# Fitting a minibinder to a Spirochaetales thioredoxin family protein

A phenylalanine on a surface loop is the landmark of this site on a thioredoxin family protein from a Spirochaetales bacterium. The starting design, a 64-residue minibinder, surrounds that ring with side chains from its second and third helices.

Target sequence: MESSALSEIRTWVDDNQLTLLVFTTPDCGVCNALKPKIEQLAEGHELLQVRYVDMEATPEIAGQYGVFAVPVYILSVQGREAIRFARYFGVHEIEDAVERYSSLLQDN

Starting binder: MIEKIVEIAKRLEEKGLADIVERYLAAFAREMEEFKRENGDAEFPESTLKMLYKQLKAEYELNQ

A model of the two together, with the target as the first chain:
């Protein structure tokens, strides 16, 4: 059985052209440090929608996405996972991917 | 912690949810493999094991 919270996230991914799903916990220092940069990124790309999942509050959502440690950033394009960032990445990699997919989506 | 994971996995399988268990364990094996690749002989984090347990337990509770 799928929880209503998971169903809402899947619908949101399907309904938007470019989504960044962010797995965090309240105690994650890296997550907290990156949050302003992610929010700045969303302000600069009008197609990009961002949603945060607290892995401690809804561990089953993280499990369905194969996420066991934070932070994880999952970029989906037109409802399909395009790339995920975990463990060793720089925020510039997320920014570059968002710019690339935003450009492709707007060229249509 | 491993024994708790094995126990909850067995309970999920008894409810006909072996596919969920297989997916979670496959994803977790990839996480362990990447940890080993990045950290060598370092001990795998207990917090990551506990998260797998929490996820399987949440799935069990959702399907009661």
């Amino acid at each position: 059985m799928e929880s209503s919270a998971l169903s809402e996230i899947r619908t949101w991914v399907d309904d938007n052209q470019l989504t960044l799903l962010v797995f965090t916990t309240p105690d994650c220092g890296v997550c907290n440090a990156l949050k302003p940069k992610i929010e700045q990124l969303a302000e600069g790309h009008e197609l990009l929608q961002v949603r945060y999942v607290d892995m401690e509050a809804t561990p089953e959502i993280a499990g369905q996405y194969g996420v066991f440690a934070v932070p994880v950033y999952i970029l989906s394009v037109q409802g399909r996972e395009a790339i995920r960032f975990a463990r060793y990445f720089g925020v510039h990699e997320i920014e570059d991917a968002v710019e690339r997919y935003s450009s492709l989506l707007q060229d249509n | 912690m491993i024994e708790k994971i094995v126990e909850i996995a067995k309970r999920l399988e008894e409810k006909g949810l072996a596919d969920i268990v297989e997916r979670y364990l496959a994803a977790f094996a990839r996480e362990m493999e990447e940890f080993k690749r990045e950290n060598g002989d370092a001990e795998f984090p207990e917090s990551t094991l506990k998260m797998l347990y929490k996820q399987l337990k949440a799935e069990y509770e959702l399907n009661q």

The landmark is target F68. Binder A27, F28 and E31 meet it from helix 2, and T48, M51, L52 and Q55 from helix 3. To one side, binder E31, E34 and E38 form salt bridges with target R87. To the other, the binder crosses a target helix that carries P59, G63 and Q64.

All structures and binding effects here are computed rather than measured, so they may be mistaken. Edits are always in the binder, and each design is made from and compared with the reference, the best design so far.

## 1. K54A/E59D

Q: What happens when K54A/E59D shortens two side chains on helix 3?

A: Predicted affinity falls sharply, and no reliable binding arrangement emerges. In the reference, K54 lies against target P59, and E59 hydrogen-bonds to target Q64. The shorter replacements may not reach these partners, though their effects cannot be separated.

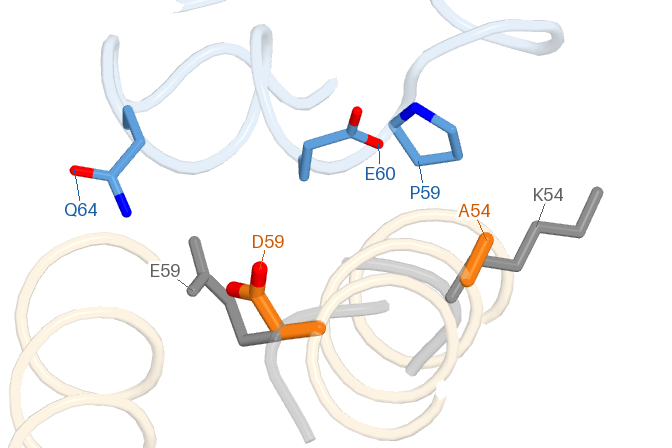
E59D and K54A near target P59, E60 and Q64, with old side chains gray, new ones orange and target residues blue, as in every close-up. These views use one predicted model apiece and draw its polar contacts as dashes; some don't hold up in repeat predictions, and the text doesn't count them.

## 2. E31Q/L52I

Q: How does the binder respond to E31Q/L52I?

A: It is a far poorer predicted binder, with no dependable placement on the target. Both original residues touch target F68, and E31 also pairs with target R87. Glutamine gives up the charge needed for that salt bridge, while isoleucine branches closer to the backbone and may fit the ring differently.

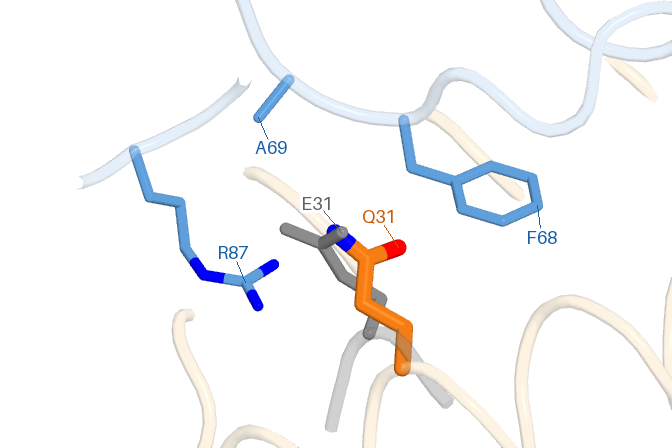
E31Q with target F68, A69 and R87.

## 3. T48V/Q55L

Q: What comes of swapping two polar residues for hydrophobic ones in T48V/Q55L?

A: The pair is predicted to destabilize the complex greatly, leaving its geometry uncertain. T48 touches target F68, while Q55 spans target P59, G63 and F68 and hydrogen-bonds to the backbone of V67. Neither new side chain can hydrogen-bond, but that is only one possible cause.

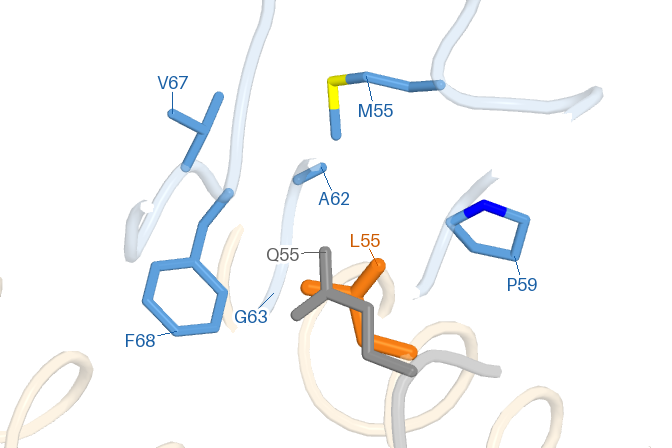
Q55L among target M55, P59, A62, G63, V67 and F68.

## 4. E31Y/E38L/Q55S

Q: How does E31Y/E38L/Q55S fare?

A: It is predicted to be very damaging, and the binder cannot be placed with confidence. Two of the acids that pair with target R87 disappear, one of which, E38, also touches target Y88. Serine is probably too small to cover the surface beneath Q55. Any of these losses could contribute.

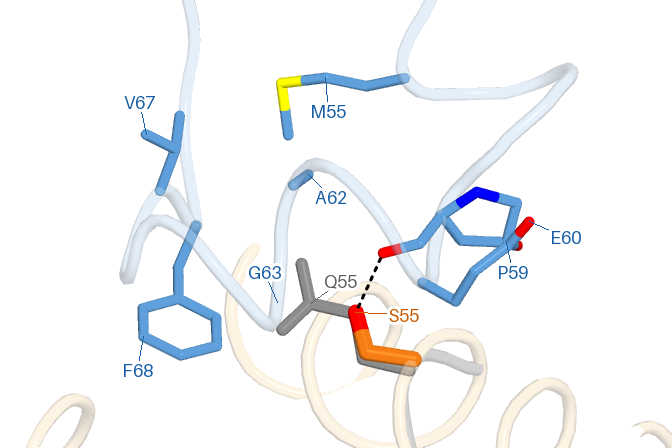
Q55S among target M55, P59, E60, A62, G63, V67 and F68.

## 5. F28W/E34D

Q: What does F28W/E34D, a larger ring and a shorter acid, do?

A: Predicted affinity falls. W28 still meets target F68, and D34 keeps the salt bridge to target R87 but loses the glutamate's packing against it. Binder Y24 gains some packing with target Q64. These modest shifts do not clearly explain the decline.

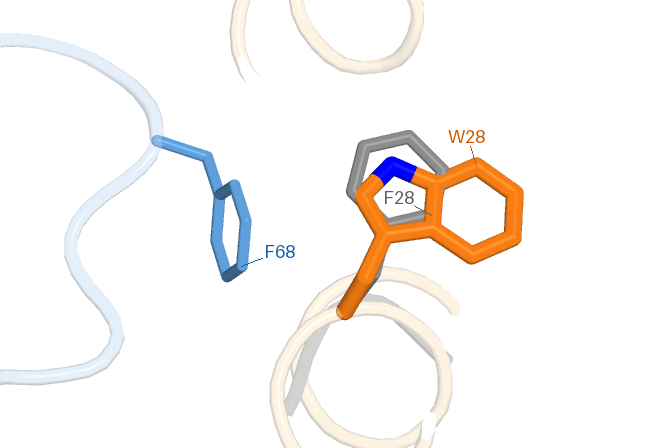
F28W beside target F68.

## 6. F28V/M51Q/E59S

Q: Where does F28V/M51Q/E59S leave the complex?

A: This is a much poorer predicted binder, with no trustworthy bound structure. F28 and M51 give target F68 nonpolar neighbors, and M51 also touches target M55. A small valine and a polar glutamine plausibly weaken that enclosure, while S59 may fall short of target Q64.

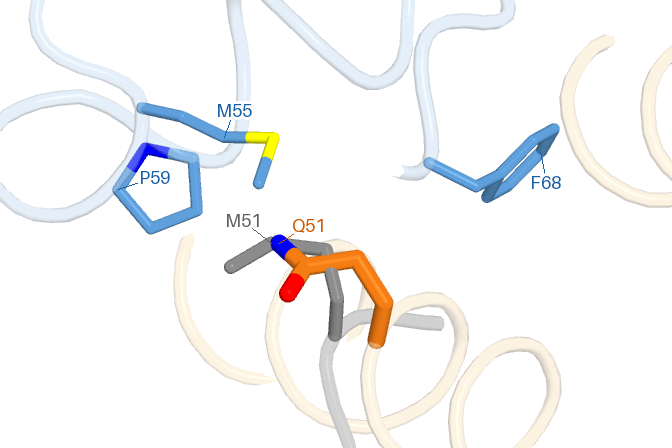
M51Q near target M55, P59 and F68.

## 7. T48S/M51F

Q: What is the effect of T48S/M51F on helix 3?

A: It is predicted to stabilize the complex, and this design becomes the reference. F51 keeps the methionine's contacts with target M55 and F68 and extends to T25 and A69. S48 still touches target F68 and now hydrogen-bonds to its backbone, while binder Q55 gains contact with target A62. The broad ring seems to suit this largely nonpolar patch, though the two edits share the credit.

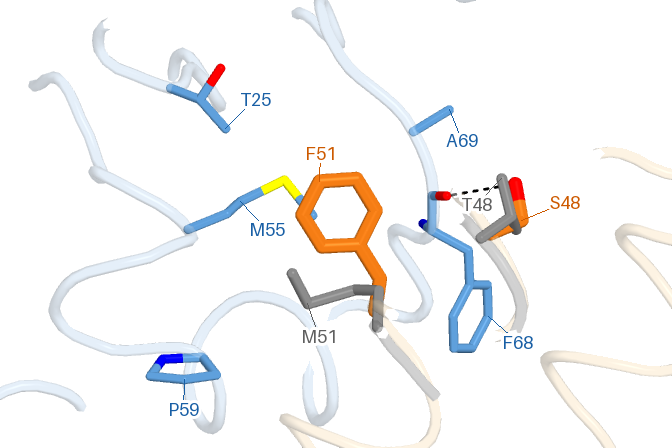
M51F and T48S with target T25, M55, P59, F68 and A69.

## 8. Y24H/E34D

Q: What follows from Y24H/E34D on helix 2?

A: Predicted affinity rises, and both edits are carried forward. H24 stays against target G63, and D34 keeps the salt bridge to target R87. The hydrogen bonds from binder residues 23 and 24 to target Q64 vanish, so the contacts do not account for the gain. The result does suggest that E34D, also present in design 5, is acceptable in the right company.

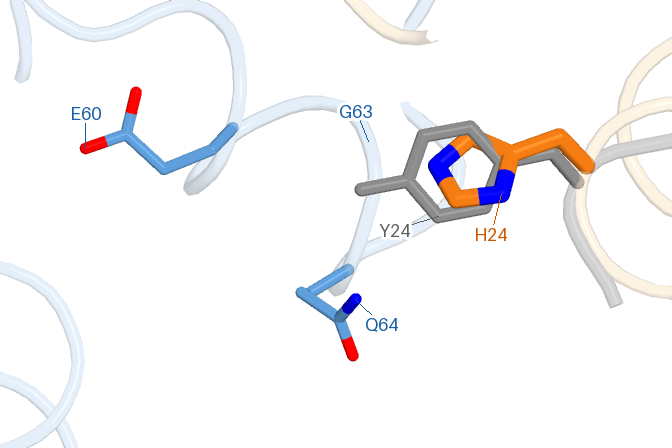
Y24H near target E60, G63 and Q64.

## 9. D34M/K54L

Q: What if D34M/K54L replaces two charged residues with hydrophobic ones?

A: The combination is predicted to be severely damaging, and no convincing complex forms in the model. Methionine cannot replace the salt bridge from D34 to target R87. Leucine might still cover target P59 as K54 does, but this design cannot show that.

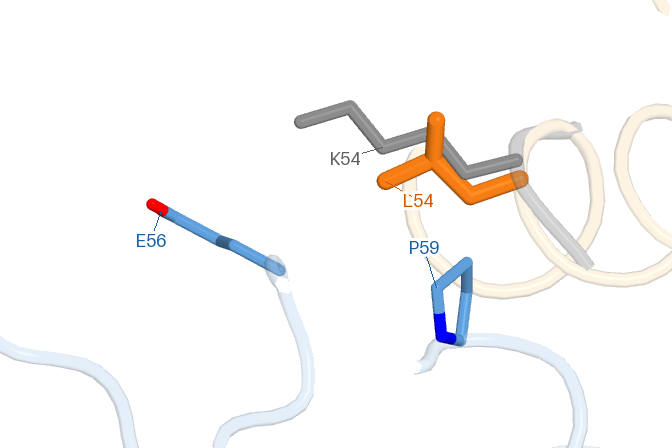
K54L near target E56 and P59, with the variant laid onto the earlier design's pose.

## 10. E43P/K54L/Q55I

Q: How does E43P/K54L/Q55I compare with the reference?

A: It is a better predicted binder and takes over as the reference. L54 rests against target E56 as well as P59. I55 keeps the contacts with target P59, A62, G63 and F68, without the glutamine's hydrogen bond to the V67 backbone. Loop residue 43 has no lasting target contact before or after.

Elsewhere, binder K50 gains a salt bridge to target E56, and F51 reaches target V70. Binder A58 loses its packing with target E60, and binder E59 its hydrogen bond to Q64. Closer nonpolar packing may outweigh these losses, but no edit is isolated. Since K54L works here, suspicion in design 9 leans toward D34M.

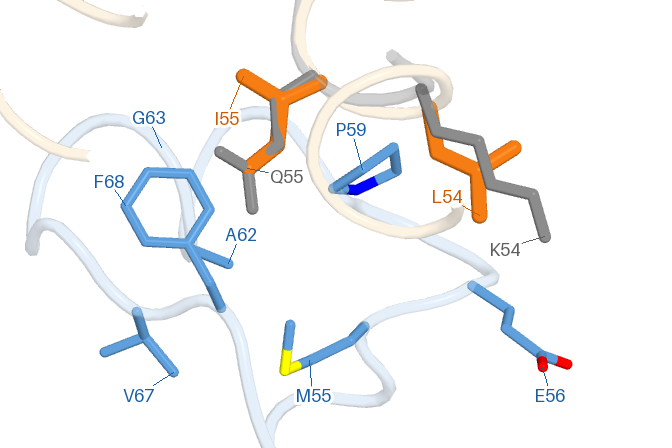
Q55I and K54L with target M55, E56, P59, A62, G63, V67 and F68.

## 11. D34M/F35Y

Q: What does D34M/F35Y do to this reference?

A: It is predicted to destabilize the complex. The salt bridge to target R87 goes, M34 finds no consistent partner, and binder F51 slips away from target V70. Residue 35 makes no regular target contact in either form. The lost charge is a plausible cause, although F35Y could also matter.

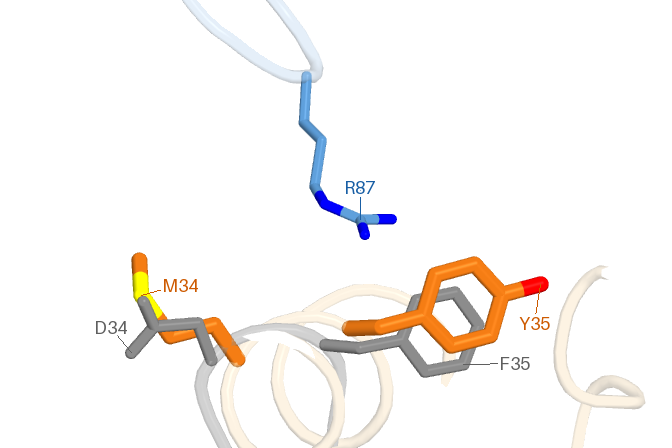
D34M and F35Y with target R87.

## 12. F35Y/K50R

Q: What about the conservative pair F35Y/K50R?

A: Predicted affinity drops. R50 preserves the salt bridge to target E56 and adds packing against it, while Y35 still has no steady target partner. The contacts offer no explanation. F35Y appears in both this design and the previous one, so its hydroxyl may disturb the binder itself, but it is never tested alone.

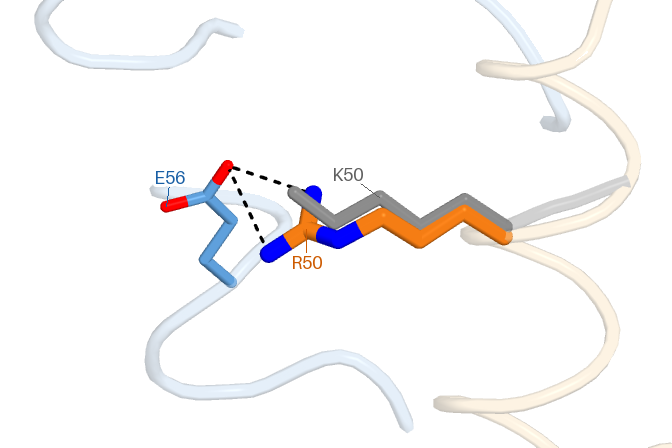
K50R beside target E56.

## 13. F28H/N63Y

Q: How is the complex affected by F28H/N63Y?

A: A steep fall in affinity is predicted, and the binder's position becomes unreliable. Histidine offers target F68 a smaller, more polar ring than F28 does. Near the binder's end, tyrosine replaces N63, which hydrogen-bonds to the backbone of target M1. Either edit could be responsible.

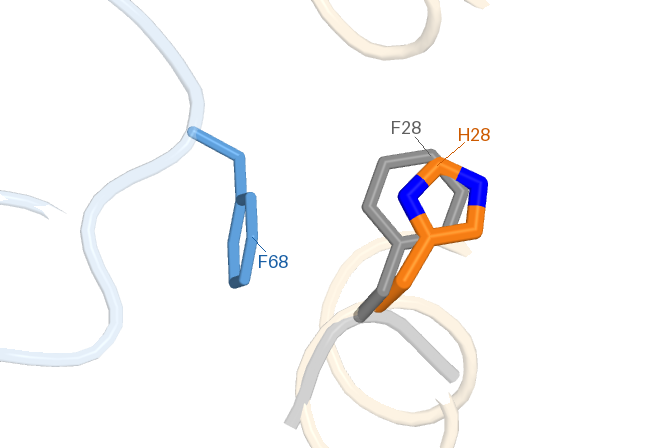
F28H beside target F68, with the variant laid onto the earlier design's pose.

## 14. F28Q/F51E

Q: What results when F28Q/F51E makes two aromatic positions polar?

A: The predicted damage is large, with no well-defined way of binding. Both phenylalanines touch target F68, and F51 also covers T25, M55, A69 and V70. Removing both rings probably dismantles the hydrophobic center of the interface, and burying a glutamate there would be costly.

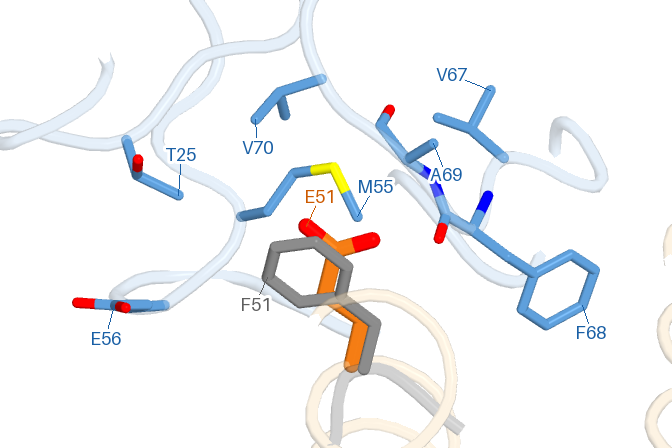
F51E among target T25, M55, E56, V67, F68, A69 and V70, with the variant laid onto the earlier design's pose.

## 15. D34Y/S48W

Q: What do the added rings of D34Y/S48W bring?

A: They make a much poorer predicted binder. Y34 lies against target R87 without a salt bridge. W48 touches target F68 and A69 but loses the serine's backbone hydrogen bond, and binder F51 no longer reaches target V70. Extra bulk appears to be a poor substitute for these polar interactions.

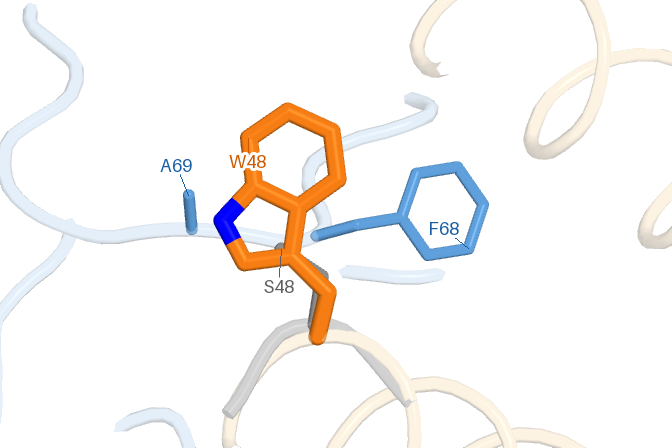
S48W beside target F68 and A69.

## 16. F51W/I55V/A58V

Q: How does resizing three helix 3 residues with F51W/I55V/A58V turn out?

A: Predicted affinity falls a long way, and the binder docks differently. W51 leaves the target F68 patch for V77, R80 and A82, and V55 also moves to A82. Binder residue 58, which only grazes target P59 and E60 in the reference, now meets R100 and Y101. The new shapes may no longer fit the original site.

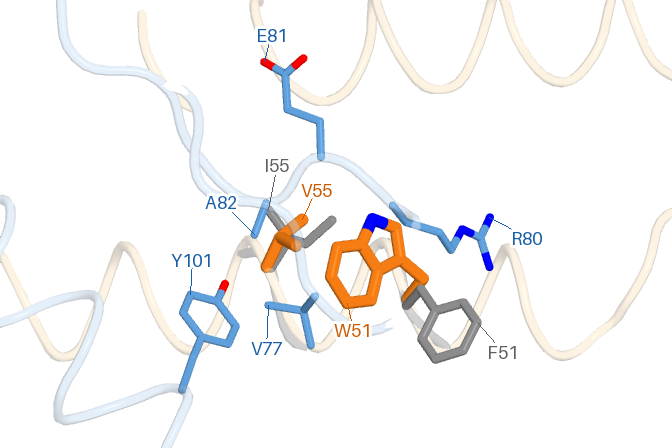
F51W and I55V with target V77, R80, E81, A82 and Y101, with the old binder laid onto the new pose.

## 17. S48T/F51I/L54F

Q: What is the outcome of S48T/F51I/L54F?

A: It is predicted to destabilize the complex strongly, and no credible arrangement is found. Residue 48 returns to threonine, which lacks the hydrogen bond to the target F68 backbone in the starting design. Isoleucine probably covers less surface than F51, and F54 may crowd target E56 and P59, where leucine fits.

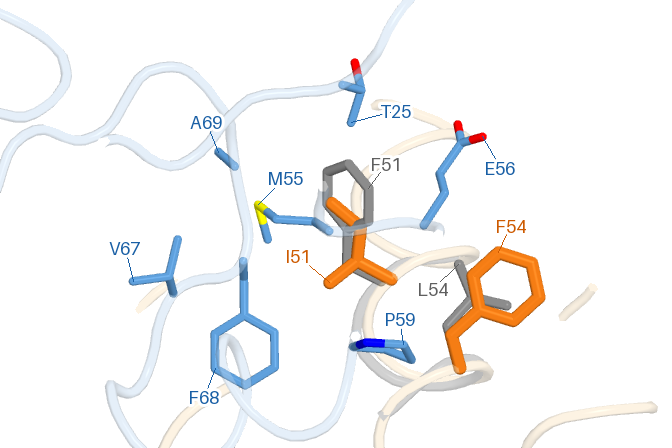
F51I and L54F with target T25, M55, E56, P59, V67, F68 and A69.

## What this target wants

Design 10 is the best overall, a far better predicted binder than the start, with a confidently modelled interface. It carries Y24H/E34D/E43P/T48S/M51F/K54L/Q55I.

Final binder: MIEKIVEIAKRLEEKGLADIVERHLAAFAREMEDFKRENGDAPFPESSLKFLYLILKAEYELNQ

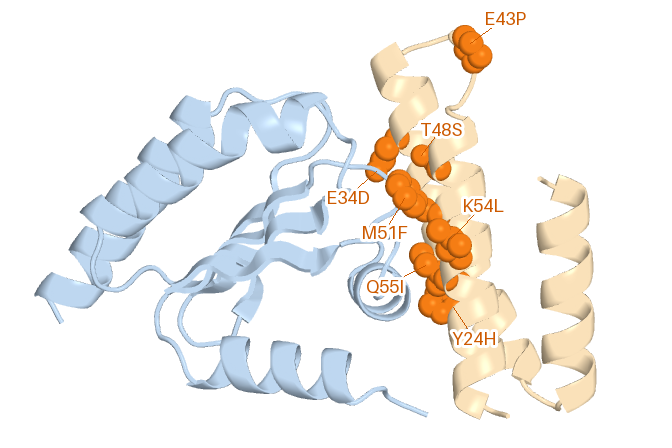
The whole final complex, with the target pale blue, the binder pale orange and side chains that differ from the start as orange spheres.

The predictions favor a snug, mostly nonpolar enclosure for target F68, built from binder A27, F28, F51, L52 and I55. Phenylalanine is the preferred residue at both 28 and 51, and a small serine at 48 supplies a hydrogen bond to the target backbone. Binder L54 and I55 cover target P59, while H24 sits against target G63.

Around that center, the predictions favor complementary charges: acids at binder 31, 34 and 38 for target R87, and lysine at 50 for target E56. Binder L62 and N63 meet the target's N-terminal end, whereas hydrogen bonds to target Q64 appear dispensable.

The models argue against removing the acids, replacing either central phenylalanine, putting a bulky residue at 48, and perhaps tyrosine at 35. Because every design combines edits, these preferences for single positions remain inferences.